Binder design against a Hymenobacter DUF7674 domain-containing protein

Target sequence: MELIPYQPKLTQAQFLADLLERFPAVAADVLEEEGLIHLQVSAWARYANTCLAHGQLEEVARIIEYFQHTVEQVDSTTENALYVSFLEHLEFSGESENAKQARQLLAPQYLEIWHQLRAWLGLA

Starting binder sequence: RPNRFYYYEAIAESEARRANDPEKMAEINAILDEYESSKPESDEEYYRISAEYIEKLVEAIEELRAAQ

Predicted complex (target, then binder):
């Protein structure tokens, strides 16, 4: 028995069901790509980018909070997709106040990973 | 270690599905099988092989789009 509460990994299906409940606005795009987790989480990143472009920072914060609570709680396939098809696809670059605030929503470890992913492909 | 191959593989499958193109779907699955059979012995080889197979997927995607 563990001395600290154990939290089991989310299955891909559990992750997606919770995603659609929390973010119904992406449901059509996500369901269109059934079985293709990389495209499903890429659609979620596009939603974050649209919210940021429209100054909807409370919604961006909700999106980032869910990403940060789940990325290390899913299976390895889903985790890879969350890094290279969600986090990498966040268009949080630039000097606008909205972009600066969006970057601050990422905890230091995820902000560093975001920088590395963007720089690796020249997307910084 | 980030792996972008599966992002492009997903695009290729999605577009082949929408095109209802079983020959292209079989080609994409063969690319996937070849990639998953690779045995990279270093991080450098891992990323080089990933880039090589991403290029094959991009060509398949371009062929699907040109046929539309």
């Amino acid at each position: 028995m563990e001395l600290i509460p154990y939290q089991p990994k989310l299955t891909q299906a559990q992750f997606l069901a919770d995603l659609l409940e929390r973010f119904p606005a992406v449901a059509a795009d996500v369901l269109e790509e059934e079985g293709l987790i990389h495209l499903q989480v890429s659609a979620w990143a596009r939603y974050a980018n649209t919210c940021l472009a429209h100054g909807q920072l409370e919604e961006v914060a909700r999106i980032i909070e869910y990403f940060q609570h789940t990325v290390e709680q899913v299976d390895s396939t889903t985790e890879n997709a969350l890094y290279v098809s969600f986090l990498e696809h966040l268009e949080f670059s630039g000097e606008s106040e909205n972009a600066k605030q969006a970057r601050q929503l990422l905890a230091p470890q995820y902000l560093e990973i975001w920088h590395q992913l963007r720089a690796w492909l020249g997307l910084a | 270690r980030p792996n972008r191959f599966y992002y492009y593989e997903a695009i290729a499958e999605s577009e082949a599905r929408r095109a209802n193109d079983p020959e292209k779907m079989a080609e994409i699955n063969a690319i996937l099988d070849e990639y998953e059979s690779s045995k990279p012995e270093s991080d450098e080889e891992y990323y080089r092989i990933s880039a090589e197979y991403i290029e094959k997927l991009v060509e398949a995607i371009e062929e699907l789009r040109a046929a539309q």

All structures and binding outcomes here are computed predictions, with no experimental measurements behind them.

Round 1. P2W replaced a loop proline that lay against target L117 and W120, and A10L replaced a first-helix alanine that touched target L36 and L39. The variant was predicted to lose much of its affinity. No reliable bound arrangement emerged. One of the larger side chains may have lacked room, but the pair could not show which.

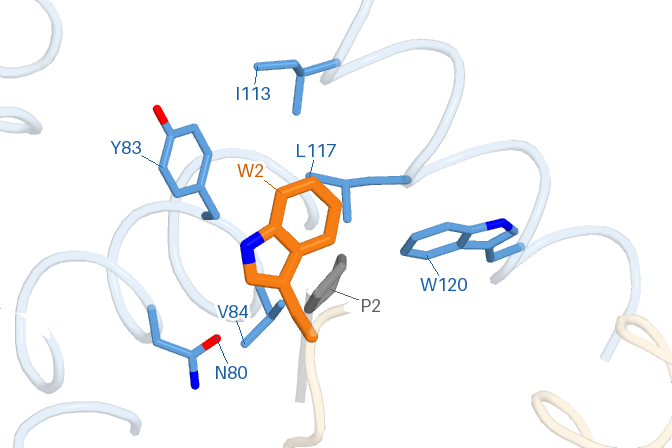
P2W near target V84, L117 and W120, with the old side chain gray, the new one orange and target residues blue. Throughout, dashed lines are the polar contacts of just the one model drawn; only those that persist from model to model count as bonds in the text.

Round 2. R18K changed a first-helix arginine that formed salt bridges with target E32 and E33. With lysine swapped in, the binder was modelled to bind much like the incumbent, still the starting design. Both bridges survived, suggesting that either positive side chain could serve.

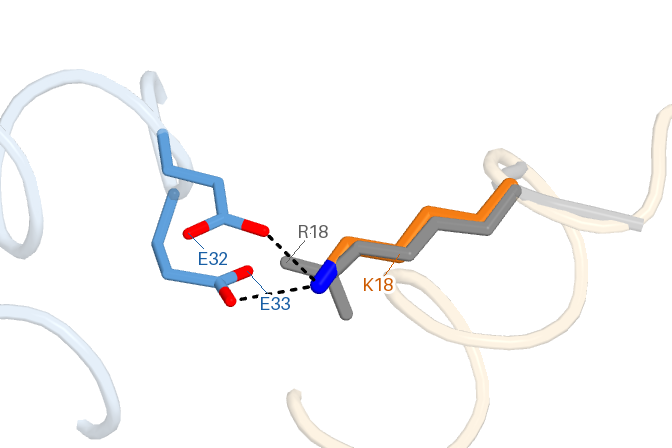
R18K with target E32 and E33.

Round 3. R4E and A10G came together. Binder R4, in the first helix, had rested on target V84, E88 and W120 and formed a salt bridge with E88, while A10 had met target L36 and L39. Given both mutations, the binder was expected to bind far worse. The new glutamate touched target L121 but put a negative charge beside E88, glycine only grazed the two leucines, and binder N3 lost its backbone hydrogen bond to target N80. Repulsion and thinner packing probably both cost something.

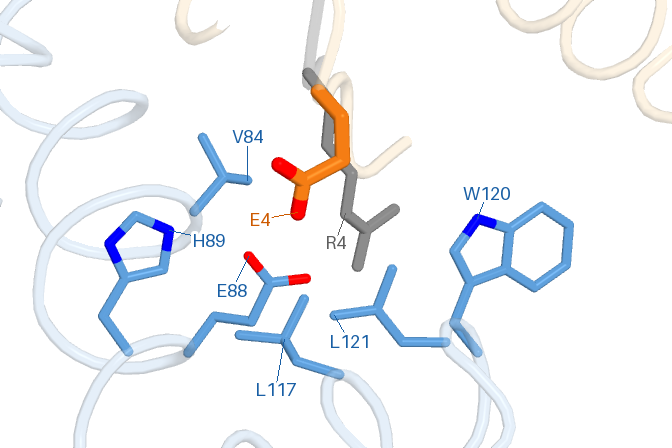
R4E with target V84, E88, W120 and L121.

Round 4. R4W and A10F put aromatic rings in place of the arginine paired with target E88 and the alanine facing target L36 and L39. Predicted affinity fell sharply, and the complex could not be modelled with confidence. Loss of the charge pair, crowding at the leucines, or both could have been responsible.

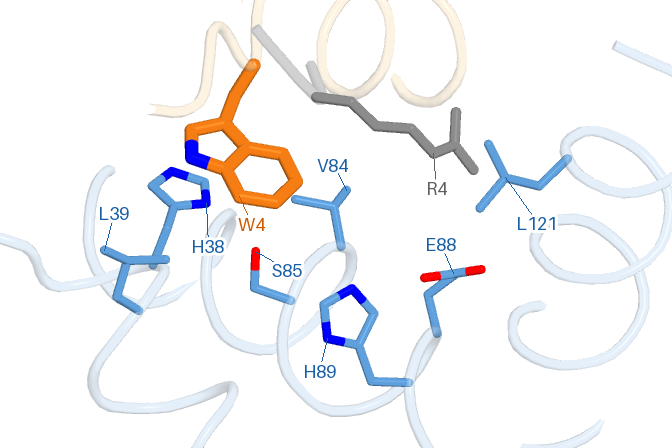
R4W with target V84, S85, E88 and H89.

Round 5. E13D shortened a first-helix glutamate that leaned on target L36. The swap left a weaker predicted binder. Aspartate still touched L36, but binder R17 lost its hydrogen bond to the backbone of target E34. The shorter side chain may have offered the leucine less nonpolar surface and unsettled this end of the interface.

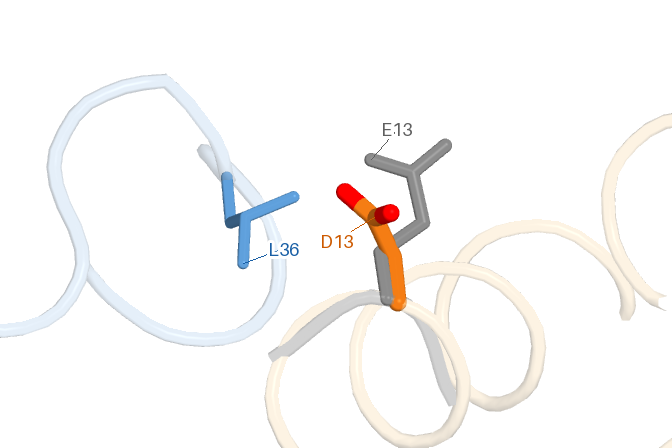
D13 of the E13D variant beside target L36.

Round 6. R4L removed the arginine that bridged to target E88, and Y6F took the hydroxyl off a first-helix tyrosine lying against target H38. With these mutations, the binder was expected to bind much worse. Its placement on the target became uncertain, leaving no contacts from which to apportion the loss.

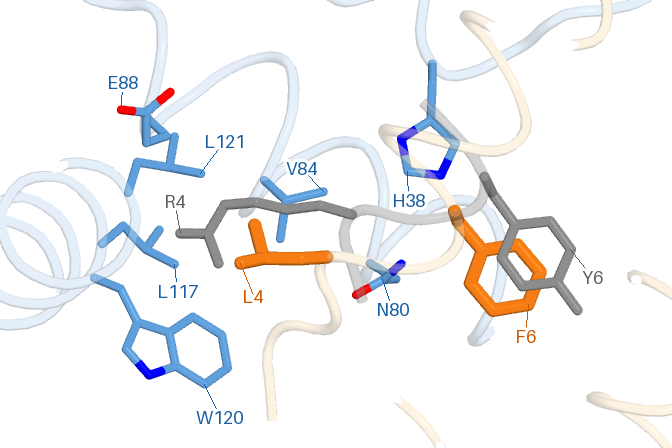
R4L and Y6F with target H38, V84, E88 and W120.

Round 7. R4L was tried alone, replacing the arginine that touched target V84, E88 and W120. The variant suffered a large predicted loss of affinity. Leucine sat against target V84, W120 and L121 but offered E88 nothing. Nonpolar packing apparently could not replace a polar partner for that glutamate, and this mutation was enough to account for a large loss in round 6.

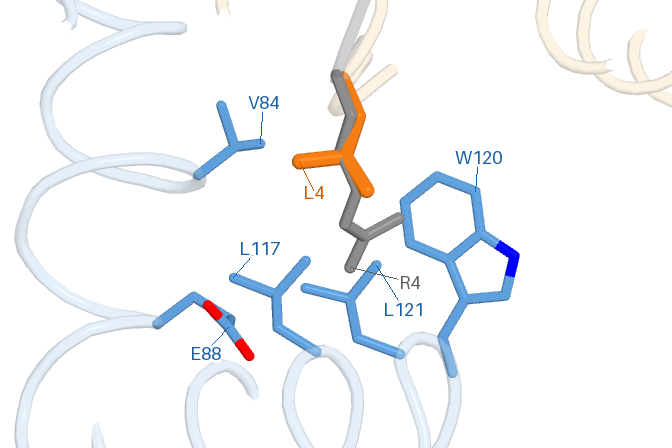
R4L with target V84, E88, W120 and L121.

Round 8. Y7Q replaced a first-helix tyrosine set against target H38, L39 and H89, while R17N shortened the arginine that hydrogen-bonded to the backbone of target E34. Swapping in both gave a far weaker binder in the model. Glutamine kept the H38 contact and formed hydrogen bonds to target S85, H89 and the V84 backbone, whereas asparagine made no lasting contact. The new bonds apparently did not repay the combined loss of the ring and the arginine's reach.

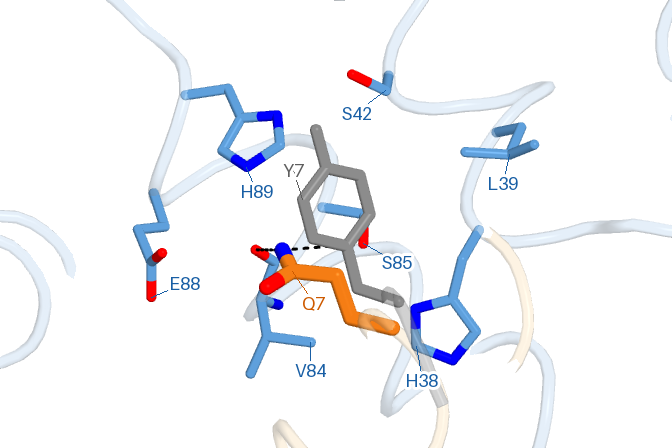
Y7Q with target H38, L39, V84, S85 and H89.

Round 9. Y6T exchanged the tyrosine on target H38 for a small polar residue. Given threonine, the binder was predicted to bind worse. It still touched H38 and added hydrogen bonds to target H38 and N80, but binder R17 lost its bond to target E34. A broad ring may have seated the helix better than these short polar contacts did.

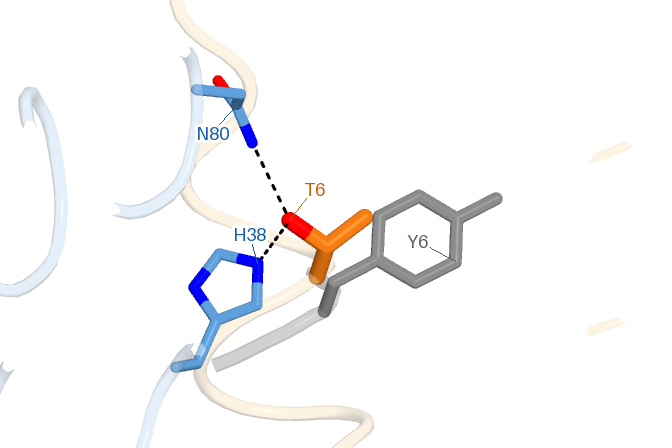
Y6T with target H38 and N80.

Round 10. N3Q lengthened a loop residue whose backbone hydrogen-bonded to target N80, and R4E reversed the charge facing target E88. The variant lost heavily in computed affinity, and no dependable complex was found. Repulsion from E88 was a plausible cause, as in round 3, although the glutamine's share was unknown.

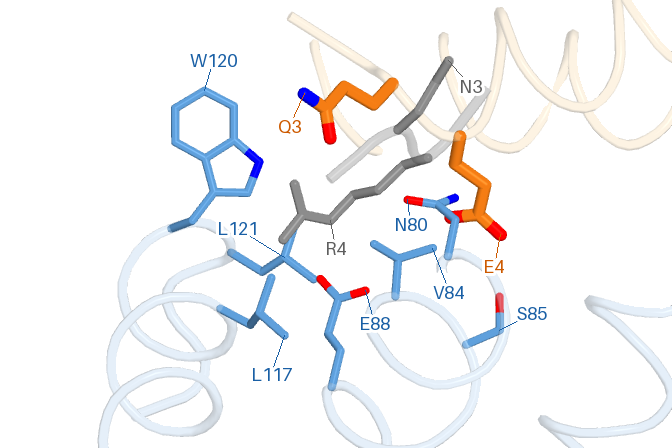
N3Q and R4E with target N80, V84, E88 and W120.

Round 11. P2F replaced the proline next to target L117 and W120. The swap produced a stronger predicted binder, which became the incumbent. Phenylalanine gave up W120 but spread across target Y83, V84, I113 and L117. Its ring probably covered this hydrophobic patch more fully than proline could.

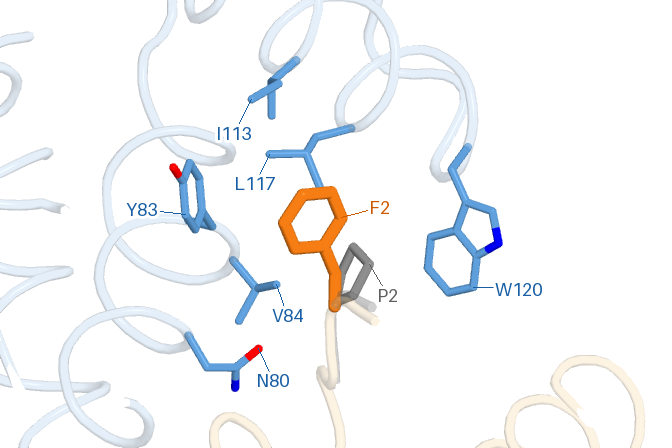
P2F with target Y83, V84, I113, L117 and W120.

Round 12. R4H changed the arginine on target V84, E88 and W120, and E13I changed the glutamate on target L36. With both, the binder was expected to bind better, and the pair was carried forward. Histidine kept all three contacts, with a hydrogen bond to E88 in place of the salt bridge, and isoleucine gave L36 a nonpolar neighbor. Either could have supplied the gain, but a salt bridge to E88 appeared dispensable when a hydrogen bond remained.

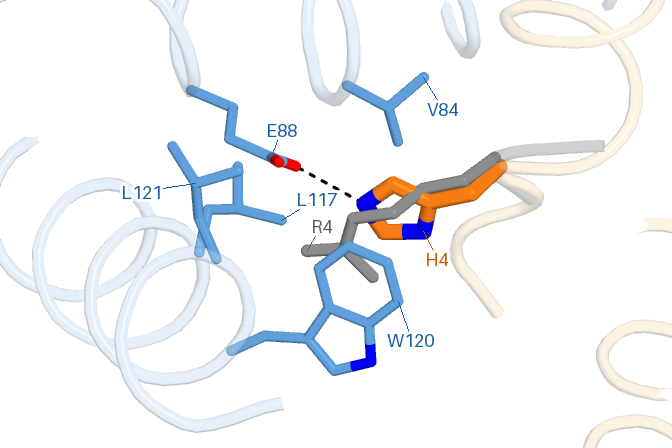
R4H with target V84, E88 and W120.

Round 13. F2I removed the ring that covered target Y83, V84, I113 and L117. The variant lost predicted affinity and was dropped. Isoleucine reached only V84 and L117, suggesting that the patch needed breadth as well as hydrophobicity.

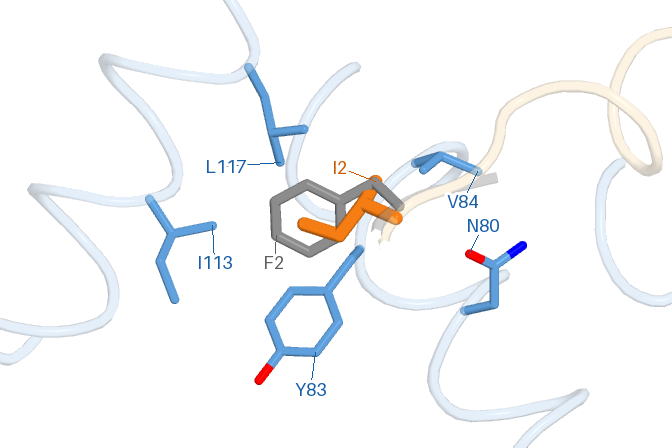
F2I with target Y83, V84, I113 and L117.

Round 14. F2W enlarged the ring on that same target patch of Y83, V84, I113 and L117. With tryptophan swapped in, modelled binding stayed about level with the incumbent, which kept F2. Tryptophan held all four contacts and added target Q116. Its acceptance here pointed to A10L as the likelier problem in round 1, though the surrounding sequence had since changed.

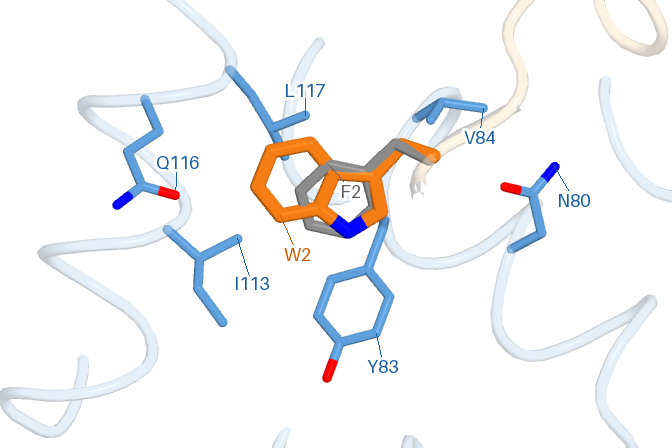
F2W with target Y83, V84, I113, Q116 and L117.

Round 15. N3V changed the residue whose backbone bonded to target N80, and R18Y replaced an arginine that now bridged only to target E33. Given both, the binder was expected to bind about as before, and neither was kept. Valine preserved the backbone bond and also rested against N80, while tyrosine found no stable partner. The salt bridge seemed to matter little, unless valine had offset its loss.

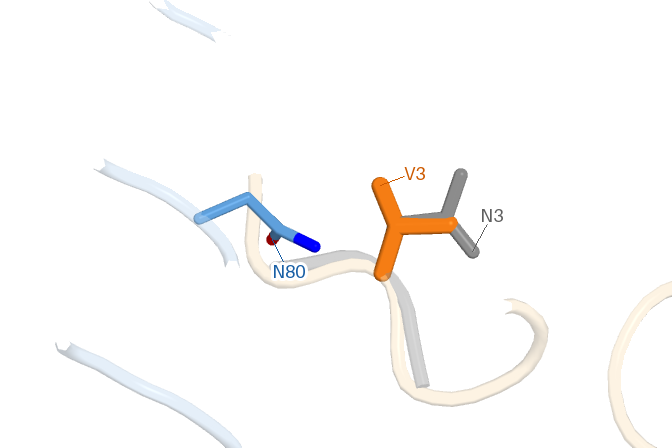
N3V beside target N80.

Round 16. S50Q and V58E altered two third-helix residues with no persistent target contact. The variant gained predicted affinity and became the incumbent. Neither new residue engaged the target, so the contacts did not explain the gain. Glutamine and glutamate generally suit helices better than serine and valine, making an effect on the binder's own fold possible.

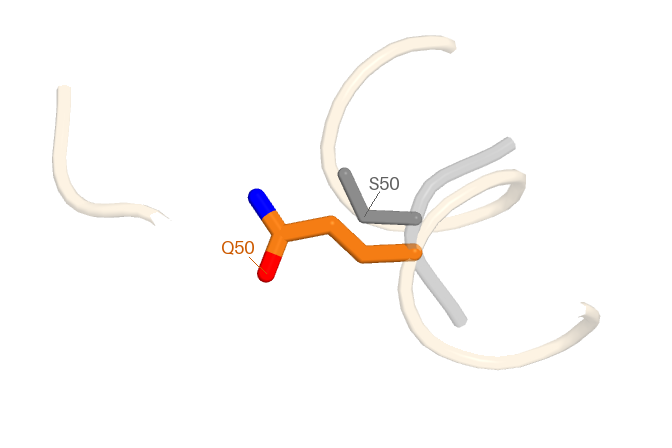
S50Q, with no target residue close enough to be drawn.

Round 17. K56R and E62D were charge-preserving mutations at two more third-helix positions that did not engage the target. Swapping them in left computed binding about the same, and the incumbent stayed. The new side chains likewise made no steady contact, consistent with the lack of effect.

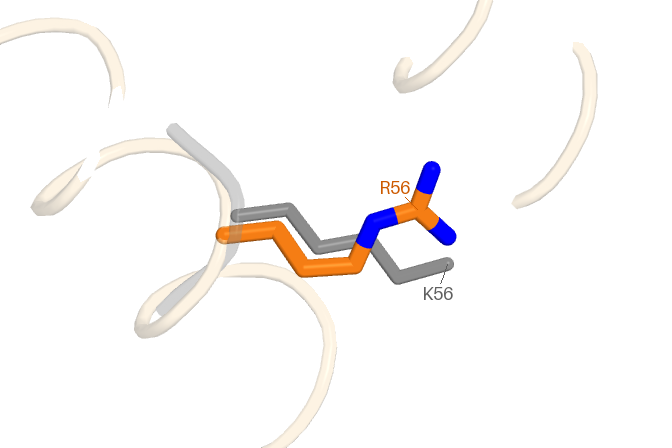
K56R, with no target residue near enough to be shown.

Round 18. A10V enlarged the alanine against target L36 and L39, and I11L reshaped a neighbor that only brushed L39. With these mutations, the binder was predicted to bind far worse. Valine met both leucines, L11 settled against L39, and binder I54 reached target W120. However, binder H4 no longer lay against target E88, I13 left target L36, and S14 lost its hydrogen bond to target E33. Such scattered changes suggested a displaced helix, perhaps wedged outward by the valine, though neither mutation was tested alone.

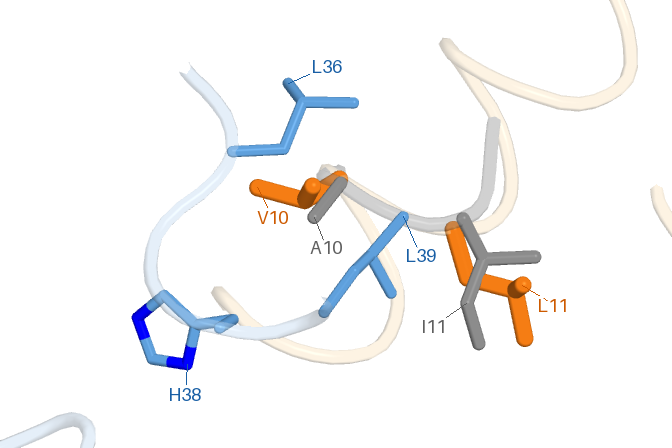
A10V and I11L with target L36, H38 and L39.

Round 19. Y6W replaced the tyrosine against target H38. The variant roughly kept its predicted affinity and was not adopted. Tryptophan also lay against H38, suggesting that either large ring could fill the role.

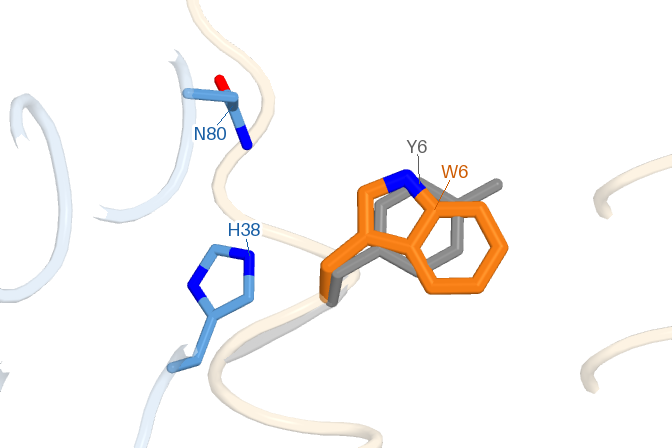
Y6W with target H38 and N80.

The best design came from round 16 and carried P2F, R4H, E13I, S50Q and V58E. Its interface was modelled with confidence, and it was predicted to bind far better than the starting design.

Final binder sequence: RFNHFYYYEAIAISEARRANDPEKMAEINAILDEYESSKPESDEEYYRIQAEYIEKLEEAIEELRAAQ

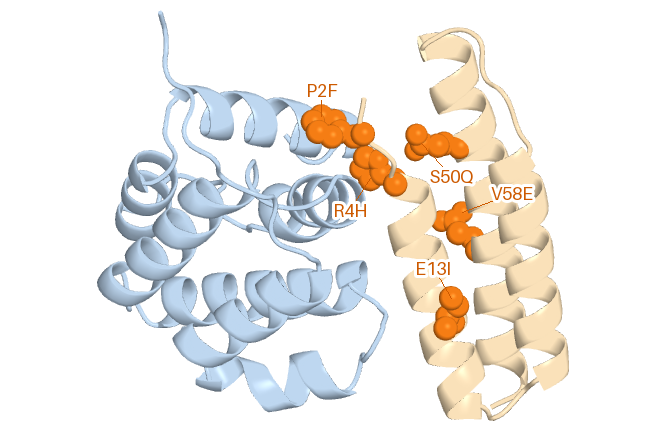
The whole final complex, with the target pale blue, the binder pale orange and side chains that differ from the start as orange spheres.

The predictions favored a binder that met this target through its opening loop and first helix. Binder position 2 did best with phenylalanine or tryptophan across target Y83, V84, I113 and L117. Position 4 called for histidine or arginine, able to lie against target V84 and W120 while bonding to E88. Position 6 suited tyrosine or tryptophan against target H38, and isoleucine at position 13 suited target L36, though it was tested only alongside R4H.

The final model also retained binder Y7 against target H38, L39 and H89, and A10 against target L36 and L39. Every variant that changed either fared far worse, always with a second mutation present. Hydrogen bonds ran from the binder's N3 backbone to target N80, from S14 to target E33, and from R17 to the target E34 backbone. Positions 3 and 18 appeared more forgiving.

The predictions argued against an acidic or purely nonpolar residue at binder position 4, aspartate at 13, and anything larger or smaller than alanine at 10. They also disfavored giving up the rings at 2, 6 or 7, even where the replacement added hydrogen bonds.